The target is a PepSY domain-containing protein from Bacillaceae.

Target sequence: MRKNFSILMITFMLLSVIGCEKNNDESIQGIAYASLTRTEQAALSDKHGVVKKVESIPNNATIFNKNYHKDKLYSVTFNGDNPEEKIVIYIDTKTNKKVGMIGGD

Starting nanobody (VHH) sequence: QLQLVESGGGLVQPGGSLRLSCEASGFTISSYHMGWYRQAPGKQRELVAFISRRGNTVFADSVKGRFTISRDNAKNTVYLQMNSLRPEDTAIYYCAAIPWGGADAQYYWGKGTPVTVSS

Modelled complex:
Amino acid sequence: MRKNFSILMITFMLLSVIGCEKNNDESIQGIAYASLTRTEQAALSDKHGVVKKVESIPNNATIFNKNYHKDKLYSVTFNGDNPEEKIVIYIDTKTNKKVGMIGGD
Amino acid sequence: QLQLVESGGGLVQPGGSLRLSCEASGFTISSYHMGWYRQAPGKQRELVAFISRRGNTVFADSVKGRFTISRDNAKNTVYLQMNSLRPEDTAIYYCAAIPWGGADAQYYWGKGTPVTVSS
């Protein structure tokens, strides 16, 4: 009984964490894509962006919100046809908002 | 040196059709996303139609289903087919070459071709 109870509690916590992380990456990618203008979306070679955890928005980016949460910051990289045609969107997952970007229209 | 020249504008009755052409010289459109914009007197210039280098298109809601855009990279030309024209489509129509790079990149603009839709 004690072992089964502990397994159930661990399983519950693990399922919550695993589900959040997988859904979080897909959610972050979706928020970033939806934040693109219609012409930016049309210019991509692939609708799916590469999500990475980051610590800050770089100096060469346009910053839309200086008060972003550094511990909840992600980059989403979308590719155009050429390597120089990248768009990078910075998402604050505490607010689920675009807070910065590189590239685009 | 670098130029976009629009043609095909004019006077047309409501319900009529026009085909605009935009020929580029001094550069190849294959490296650019292309667009048609319009500006009516007293209004801001607005996007009408966009076509990416890959051929993906975007239209203003007001023209969706009535206008089509195409590109012919071999002729260095972009077309706007305008059907079911309305008086509210009256404007100067501008071709644009849209470089990748967003705010830092310079758009190339044509001089515009006037379109008047009047009964």

All structures and binding outcomes described here were computed, not measured.

## Mutant 1: positions 50 and 54

The binder received valine in place of Phe50 and glutamine in place of Arg54, both in CDR2 (numbered sequentially along the chain). Phe50 had rested against target Thr39 and Ala42, while Arg54 had touched target Ser45 and formed a salt bridge with Asp81. Computed binding fell far below that of the starting design, which remained the incumbent. No reliable pose emerged, so lost packing and lost charge were both possible causes.

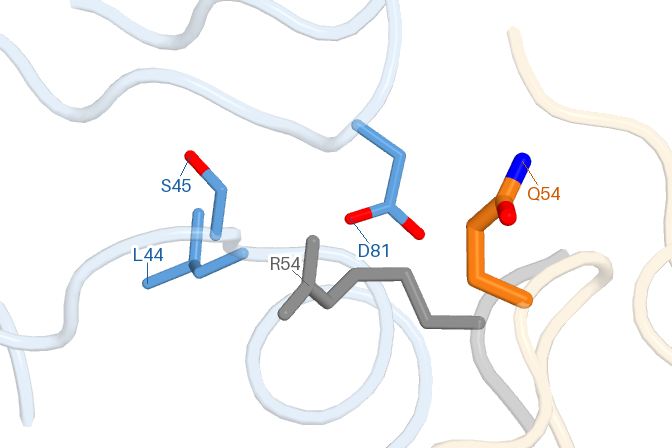
Glutamine (orange) in place of binder Arg54 (gray), with target Leu44, Ser45 and Asp81 (blue). Here and below, any dashes link polar atoms that lie close in one sampled model; the description keeps to bonds found in a majority of the models.

## Mutant 2: positions 100 and 102

CDR3 took tyrosine in place of Trp100 and histidine in place of Gly102. Trp100 had contacted target Ala43, Glu85 and Ile87 and hydrogen-bonded to the Glu85 backbone; Gly102 had shared a backbone hydrogen bond with target Gly104. The calculation disfavored the pair. The modelled complex was too uncertain to implicate either mutation.

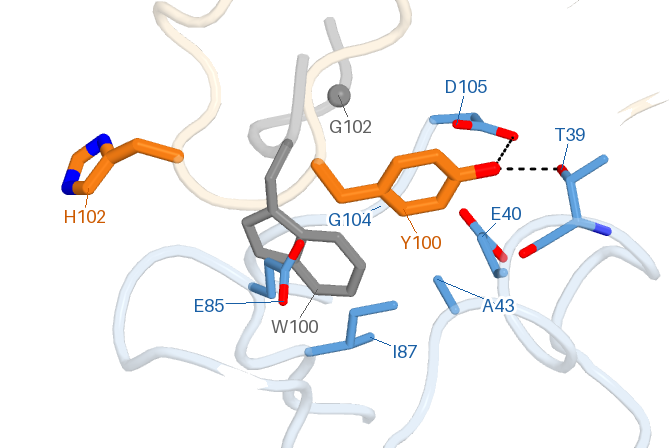
Tyrosine and histidine in place of Trp100 and Gly102, with target Ala43, Glu85, Ile87 and Gly104.

## Mutant 3: positions 99 and 103

This mutant had arginine in place of Pro99, which had lacked a stable target contact, and leucine in place of Ala103, which had grazed target Gly104 and Asp105. Computed binding went up, and it became the incumbent. Arg99 formed a salt bridge with target Glu84, and Leu103 lay against target Asn60. Binder Trp100 shifted its packing from target Glu85 and Ile87 to Thr39, Glu40 and Asp105. A positive charge plausibly suited the acidic target loop, though neither mutation was tested alone.

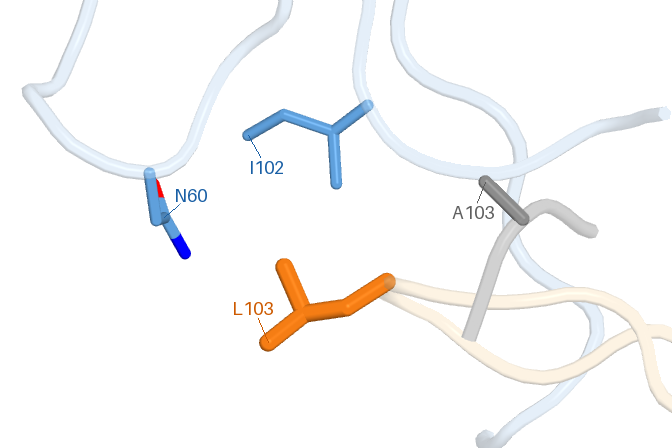
Leucine in place of Ala103, with target Asn60 and Ile102 and the old binder overlaid on the new pose.

## Mutant 4: position 100

Valine was put in place of Trp100, whose rings had met target Thr39, Glu40, Ala43 and Asp105. The mutation was expected to reduce affinity. Valine only brushed target Glu84 and Glu85, and binder Tyr107 lost its hold on target Asp105. The short side chain probably could not reach the target helix.

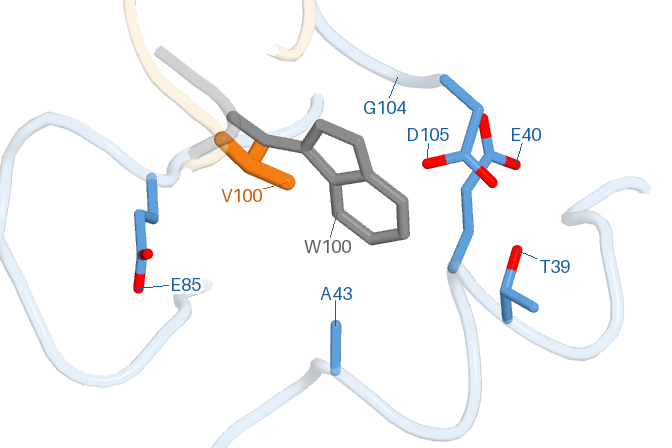
Valine in place of Trp100, with target Thr39, Glu40, Ala43 and Asp105.

## Mutant 5: position 56

CDR2 received aspartate in place of Asn56, which had leaned on target Ala42 and hydrogen-bonded to its backbone. Computed binding went down. Asp56 scarcely met Ala42, probably because a carboxylate, unlike an amide, cannot donate a hydrogen bond to a backbone carbonyl.

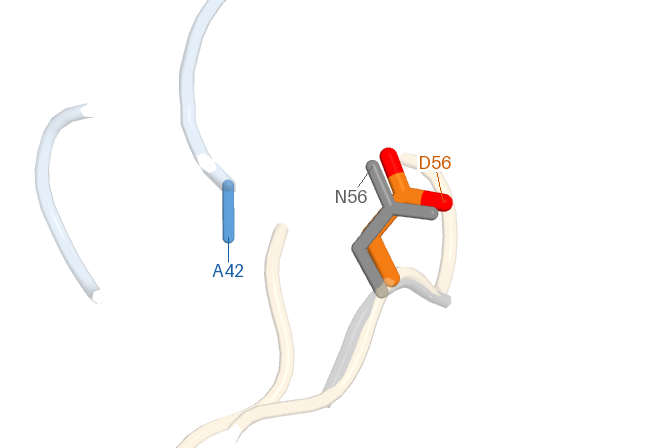
Aspartate in place of Asn56, with target Ala42.

## Mutant 6: position 58

Tyrosine stood in place of Val58, a CDR2 residue nestled against target Arg38 and Thr39. This was strongly disfavored by the calculation. Tyr58 still touched Arg38, but that target arginine lost its hydrogen bond to the backbone of binder Phe59 and its salt bridge with binder Asp61. The bulky ring may have pushed it away from these partners.

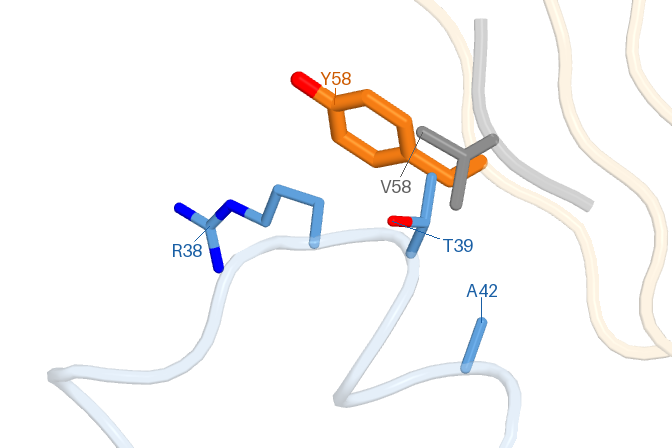
Tyrosine in place of Val58, with target Arg38, Thr39 and Ala42.

## Mutant 7: positions 99 and 102

The mutations were histidine in place of Arg99, the salt-bridge partner of target Glu84, and arginine in place of Gly102, whose backbone had bonded to that of target Gly103. Computed binding stayed about level, and the incumbent was kept. His99 hardly reached Glu84, while Arg102 preserved the backbone bond. Either the bridge contributed little or the new arginine offset its loss.

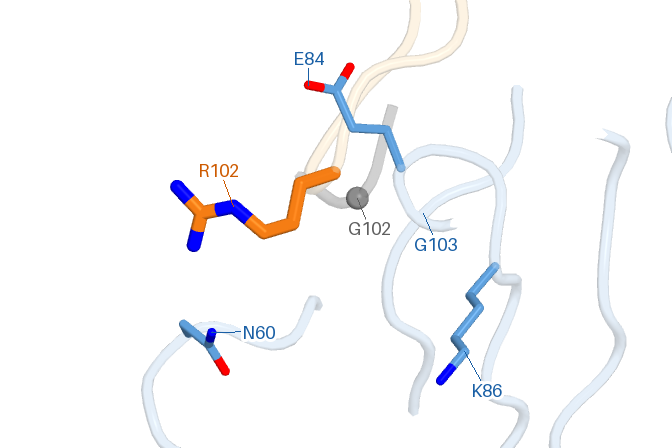
Arginine in place of Gly102, with target Asn60, Glu84, Lys86 and Gly103.

## Mutant 8: positions 102 and 107

CDR3 carried alanine in place of Gly102 and glutamine in place of Tyr107. The glycine had made a backbone hydrogen bond with target Gly103, and the tyrosine had packed against and hydrogen-bonded to target Asp105. Together the mutations were expected to hurt. Ala102 made only glancing contacts, Gln107 made no lasting ones, and binder Arg99 lost its bridge to target Glu84. The missing ring, an altered loop shape, or both could have been responsible.

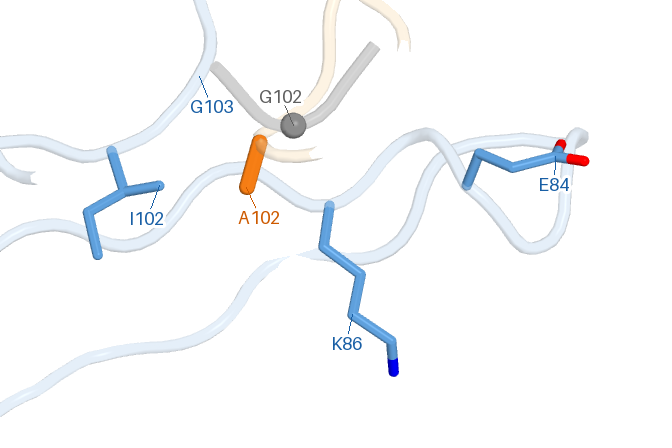
Alanine in place of Gly102, with target Glu84, Lys86, Ile102 and Gly103.

## Mutant 9: positions 50 and 54

Methionine went in place of Phe50, which had covered target Thr39 and Ala42, and histidine in place of Arg54, which had paired with target Asp81. Computed binding declined. Met50 retained only Thr39, and His54 lay against target Ser45 instead of Asp81. Although binder Ser52 regained a hydrogen bond to the target Ala42 backbone, this apparently did not repay the lost contacts.

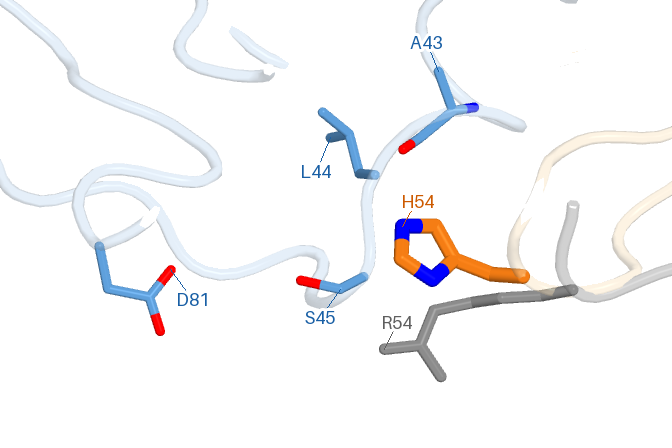
Histidine in place of Arg54, with target Ala43, Leu44, Ser45 and Asp81.

## Mutant 10: position 52

CDR2 took methionine in place of Ser52, which had lightly touched target Ala42 and Ala43. The mutation was expected to reduce affinity greatly. The binder could not be placed with confidence, but one inference is that the serine occupied a space too tight for a long side chain.

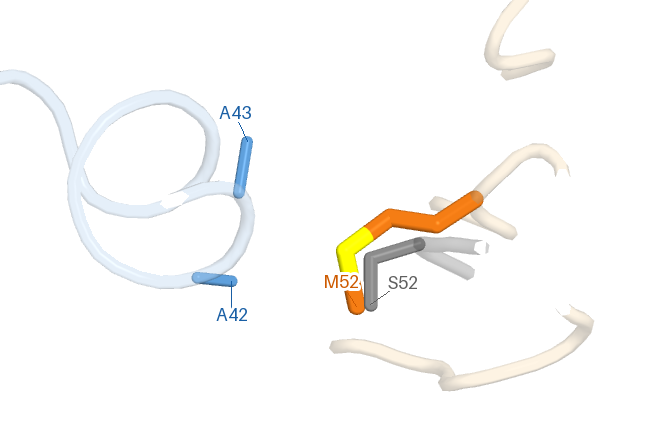
Methionine in place of Ser52, with target Ala42 and Ala43.

## Mutant 11: positions 33 and 54

Phenylalanine in place of His33, in CDR1, was combined with tyrosine in place of Arg54. The histidine had abutted target Ala43, and the arginine had bridged to target Asp81. The calculation heavily disfavored this mutant. Without a dependable pose, contacts could not explain the result, though larger, less polar rings may have fitted poorly beside the acidic target loop.

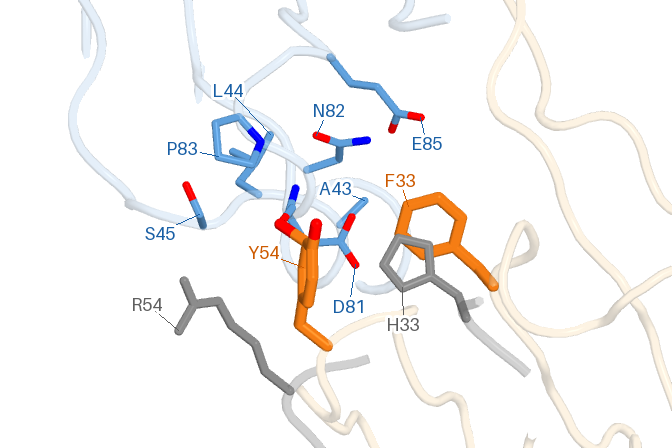
Phenylalanine and tyrosine in place of His33 and Arg54, with target Ala43, Asp81 and Glu85.

## Mutant 12: position 101

Aspartate was introduced in place of Gly101, a CDR3 residue that had skimmed target Glu84 and Gly103. Computed binding dropped. Asp101 made only faint contact with Glu84, binder Arg99 lost its bridge to that glutamate, and binder Trp100 came away from target Thr39 and Asp105. Charge repulsion or the loss of glycine's flexibility may have displaced the loop.

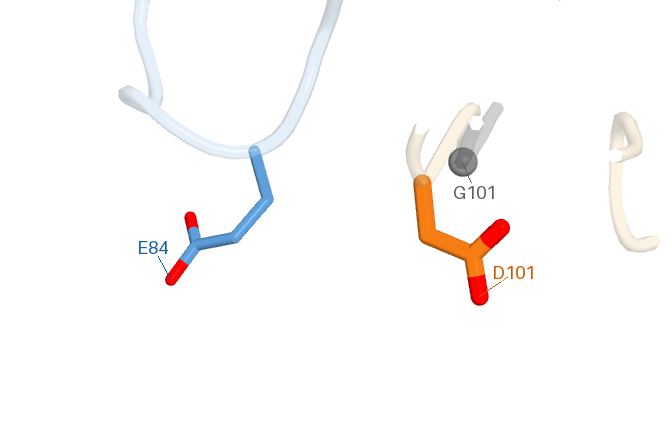
Aspartate in place of Gly101, with target Glu84.

## Mutant 13: positions 54 and 58

This mutant had leucine in place of Arg54, the charge partner of target Asp81, and aspartate in place of Val58, which had contacted target Arg38 and Thr39. The combination was expected to hurt badly. Leu54 touched Asp81 without a salt bridge, while Asp58 gained one with Arg38 but left Thr39. Stripping water from a carboxylate may have cost more than the new bridge returned, although the mutations' effects could not be separated.

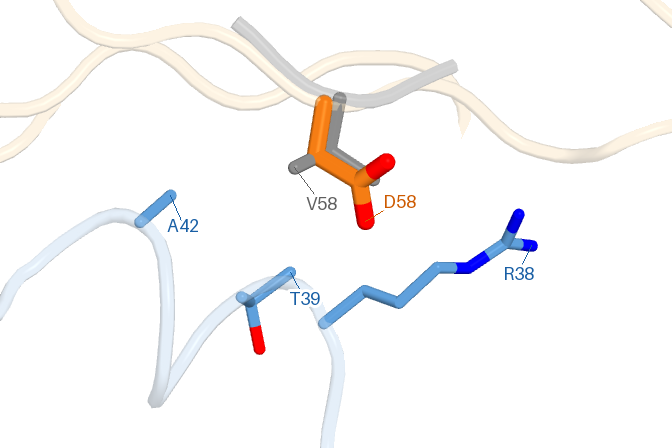
Aspartate in place of Val58, with target Arg38, Thr39 and Ala42.

## Mutant 14: positions 53 and 101

Lysine in place of Arg53 accompanied arginine in place of Gly101. Arg53, in CDR2, had touched target Asp81 and bridged to Glu85; Gly101 had grazed target Glu84 and Gly103. The pair was disfavored by the calculation. Lys53 bridged to both Asp81 and Glu85, but Arg101 hardly engaged Glu84, and binder Trp100 lost target Thr39. Since that contact also vanished with aspartate at 101, glycine's small size or flexibility may have mattered more than charge.

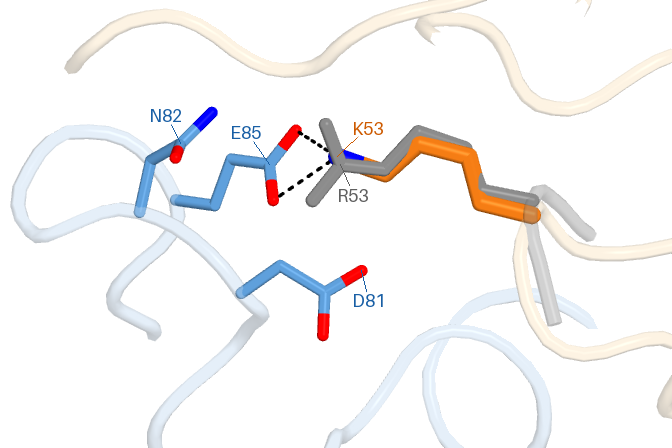
Lysine in place of Arg53, with target Asp81, Asn82 and Glu85.

## Mutant 15: positions 100 and 103

CDR3 received tyrosine in place of Trp100 and the original alanine in place of Leu103. Trp100 had lain against target Thr39, Glu40, Ala43 and Asp105, and Leu103 against target Asn60. Computed binding rose sharply, making this the incumbent.

Tyr100 hydrogen-bonded to target Thr39 and packed among Thr39, Glu40, Ala43 and Ile87. The backbones of binder Ala103 and Gly101 bonded to that of target Gly103, binder Asp104 bonded to target Thr62, and the binder's framework Leu47 reached Thr39. The smaller side chains probably let the loop settle closer. Tyrosine at 100 had also appeared in the disfavored second mutant, so its neighbors seemed to matter.

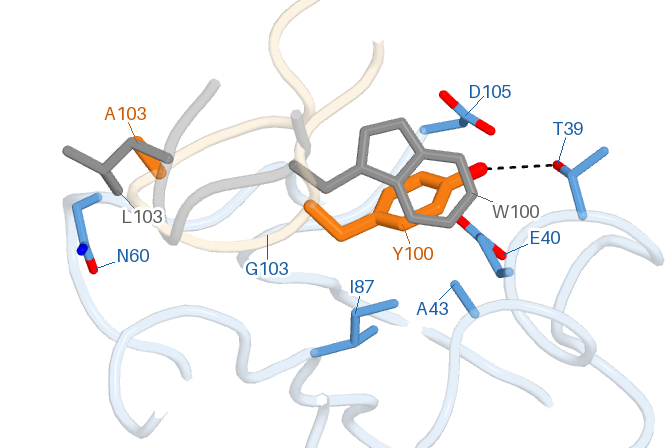
Tyrosine and alanine in place of Trp100 and Leu103, with target Thr39, Asn60, Ile87 and Gly103.

## Mutant 16: positions 100 and 102

Phenylalanine went in place of Tyr100, the hydrogen-bond partner of target Thr39, and arginine in place of Gly102, which had brushed target Glu84, Ile102 and Gly103. A large reduction in affinity was expected. Phe100 still met the target helix but lost the hydrogen bond and target Ile87. Arg102 bridged to Glu84, while binder Asp104 let go of target Thr62. Because arginine at 102 had been tolerated in mutant 7, the missing hydroxyl was a plausible, though unisolated, cause.

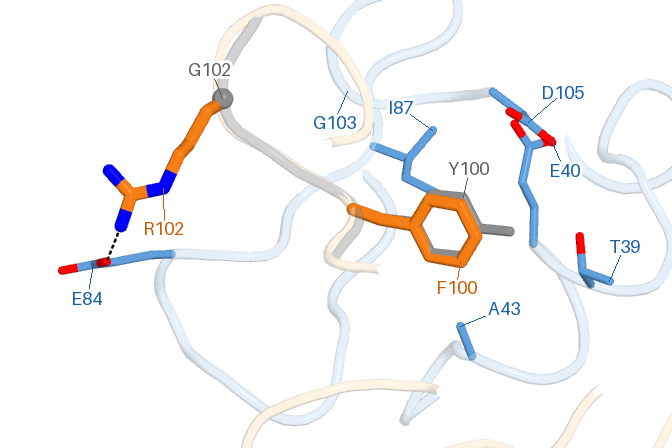
Phenylalanine and arginine in place of Tyr100 and Gly102, with target Thr39, Glu84 and Ile87.

## Mutant 17: position 53

Tyrosine was put in place of Arg53, which had formed a salt bridge with target Glu85. The calculation favored this mutant, and it became the incumbent. The ring lay along target Asp81, Asn82 and Pro83. The backbone of binder Ser31 gained a hydrogen bond to target Asn82, and binder His33 gained one to Glu85, although binder Arg54 lost its bridge to Asp81. This stretch of the target loop apparently suited a broad ring better than a flexible charge.

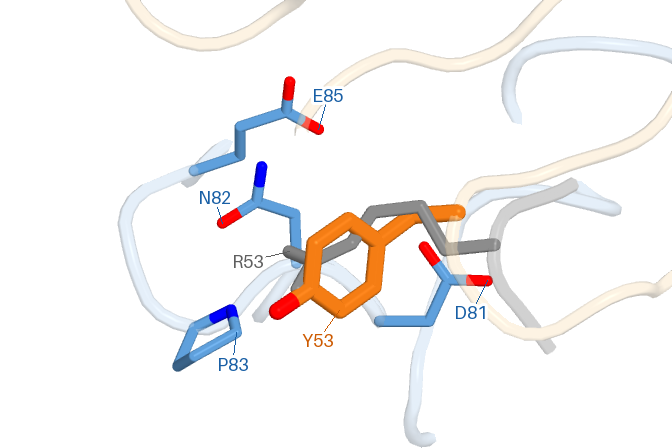
Tyrosine in place of Arg53, with target Asp81, Asn82, Pro83 and Glu85.

## Mutant 18: position 54

Asparagine stood in place of Arg54, which now touched target Asp81 and hydrogen-bonded to it through the binder backbone. Computed binding was essentially unchanged, so the incumbent stayed. Asn54 made the same contacts, suggesting that this arrangement did not require a positive charge.

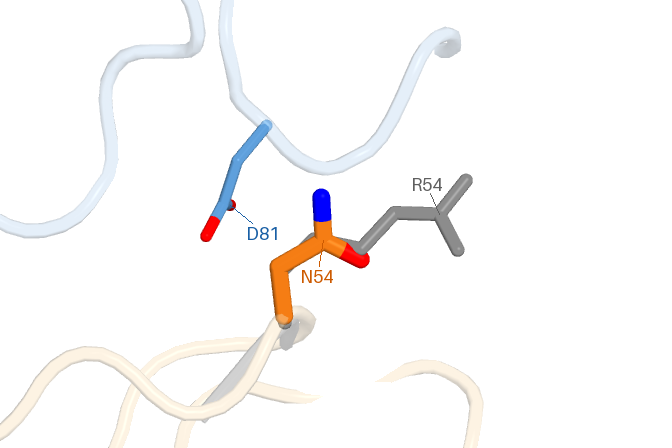
Asparagine in place of Arg54, with target Asp81.

## Mutant 19: positions 50 and 53

CDR2 carried tyrosine in place of Phe50 and leucine in place of Tyr53. Phe50 had rested on target Thr39 and Ala42, and Tyr53 on target Asp81, Asn82 and Pro83. The pair was expected to hurt. Tyr50 kept the packing and added a hydrogen bond to the Thr39 backbone, but Leu53 reached only Asp81. Binder Ser52 and Arg54 lost their hydrogen bonds to Asp81, and binder Tyr100 lost its packing against Thr39. Reduced coverage of the target loop or crowding by the new hydroxyl could have been the cause.

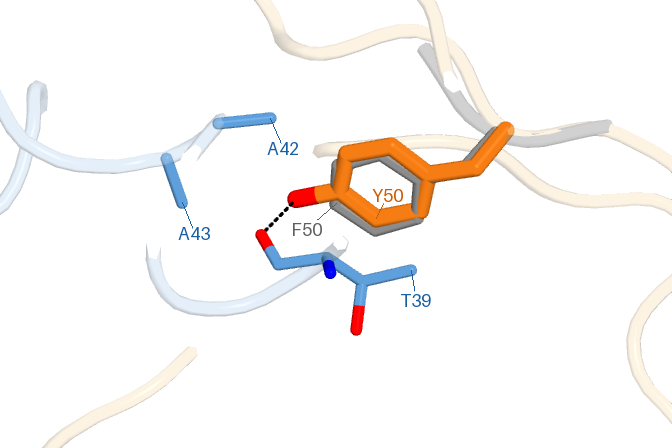
Tyrosine in place of Phe50, with target Thr39, Ala42 and Ala43.

## The final design and what the predictions favored

Mutant 17 was the best design overall, with computed binding far above the start. It carried tyrosine in place of Arg53, arginine in place of Pro99 and tyrosine in place of Trp100.

Final sequence: QLQLVESGGGLVQPGGSLRLSCEASGFTISSYHMGWYRQAPGKQRELVAFISYRGNTVFADSVKGRFTISRDNAKNTVYLQMNSLRPEDTAIYYCAAIRYGGADAQYYWGKGTPVTVSS

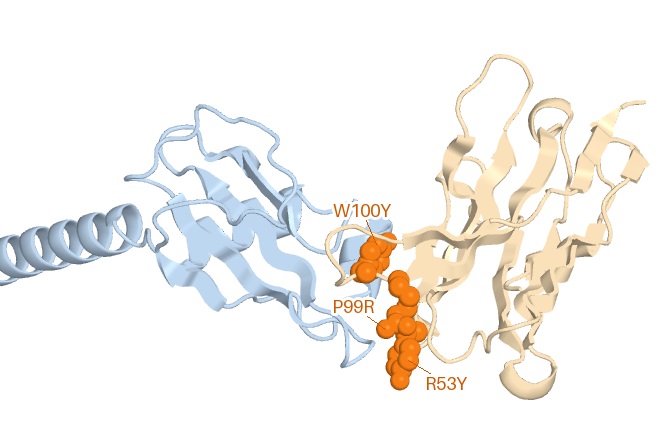
The final complex, with the target pale blue, the binder pale orange and side chains that differ from the start as orange spheres.

Against the target helix from Arg38 to Ala43, the predictions favored aromatic binder residues: phenylalanine at 50 and, alongside Ala103, a hydrogen-bonding tyrosine at 100. Around them they favored a small serine at 52, an amide at 56 and a compact valine at 58, which left target Arg38 free to engage binder Phe59 and Asp61.

Against the target loop from Asp81 to Glu85, the favored binder offered tyrosine at 53, histidine at 33 and arginine at 99, while position 54 accepted asparagine as readily as arginine. Along target Gly103 to Asp105, it used small residues at binder positions 101 to 103 and 105 for backbone hydrogen bonds, with binder Tyr107 holding target Asp105.

The predictions argued against bulk at binder positions 52 and 58, aspartate at 56 or 101, and a short side chain at 100. Mutants that gained a salt bridge while giving up packing or hydrogen bonds around target Thr39 were repeatedly disfavored.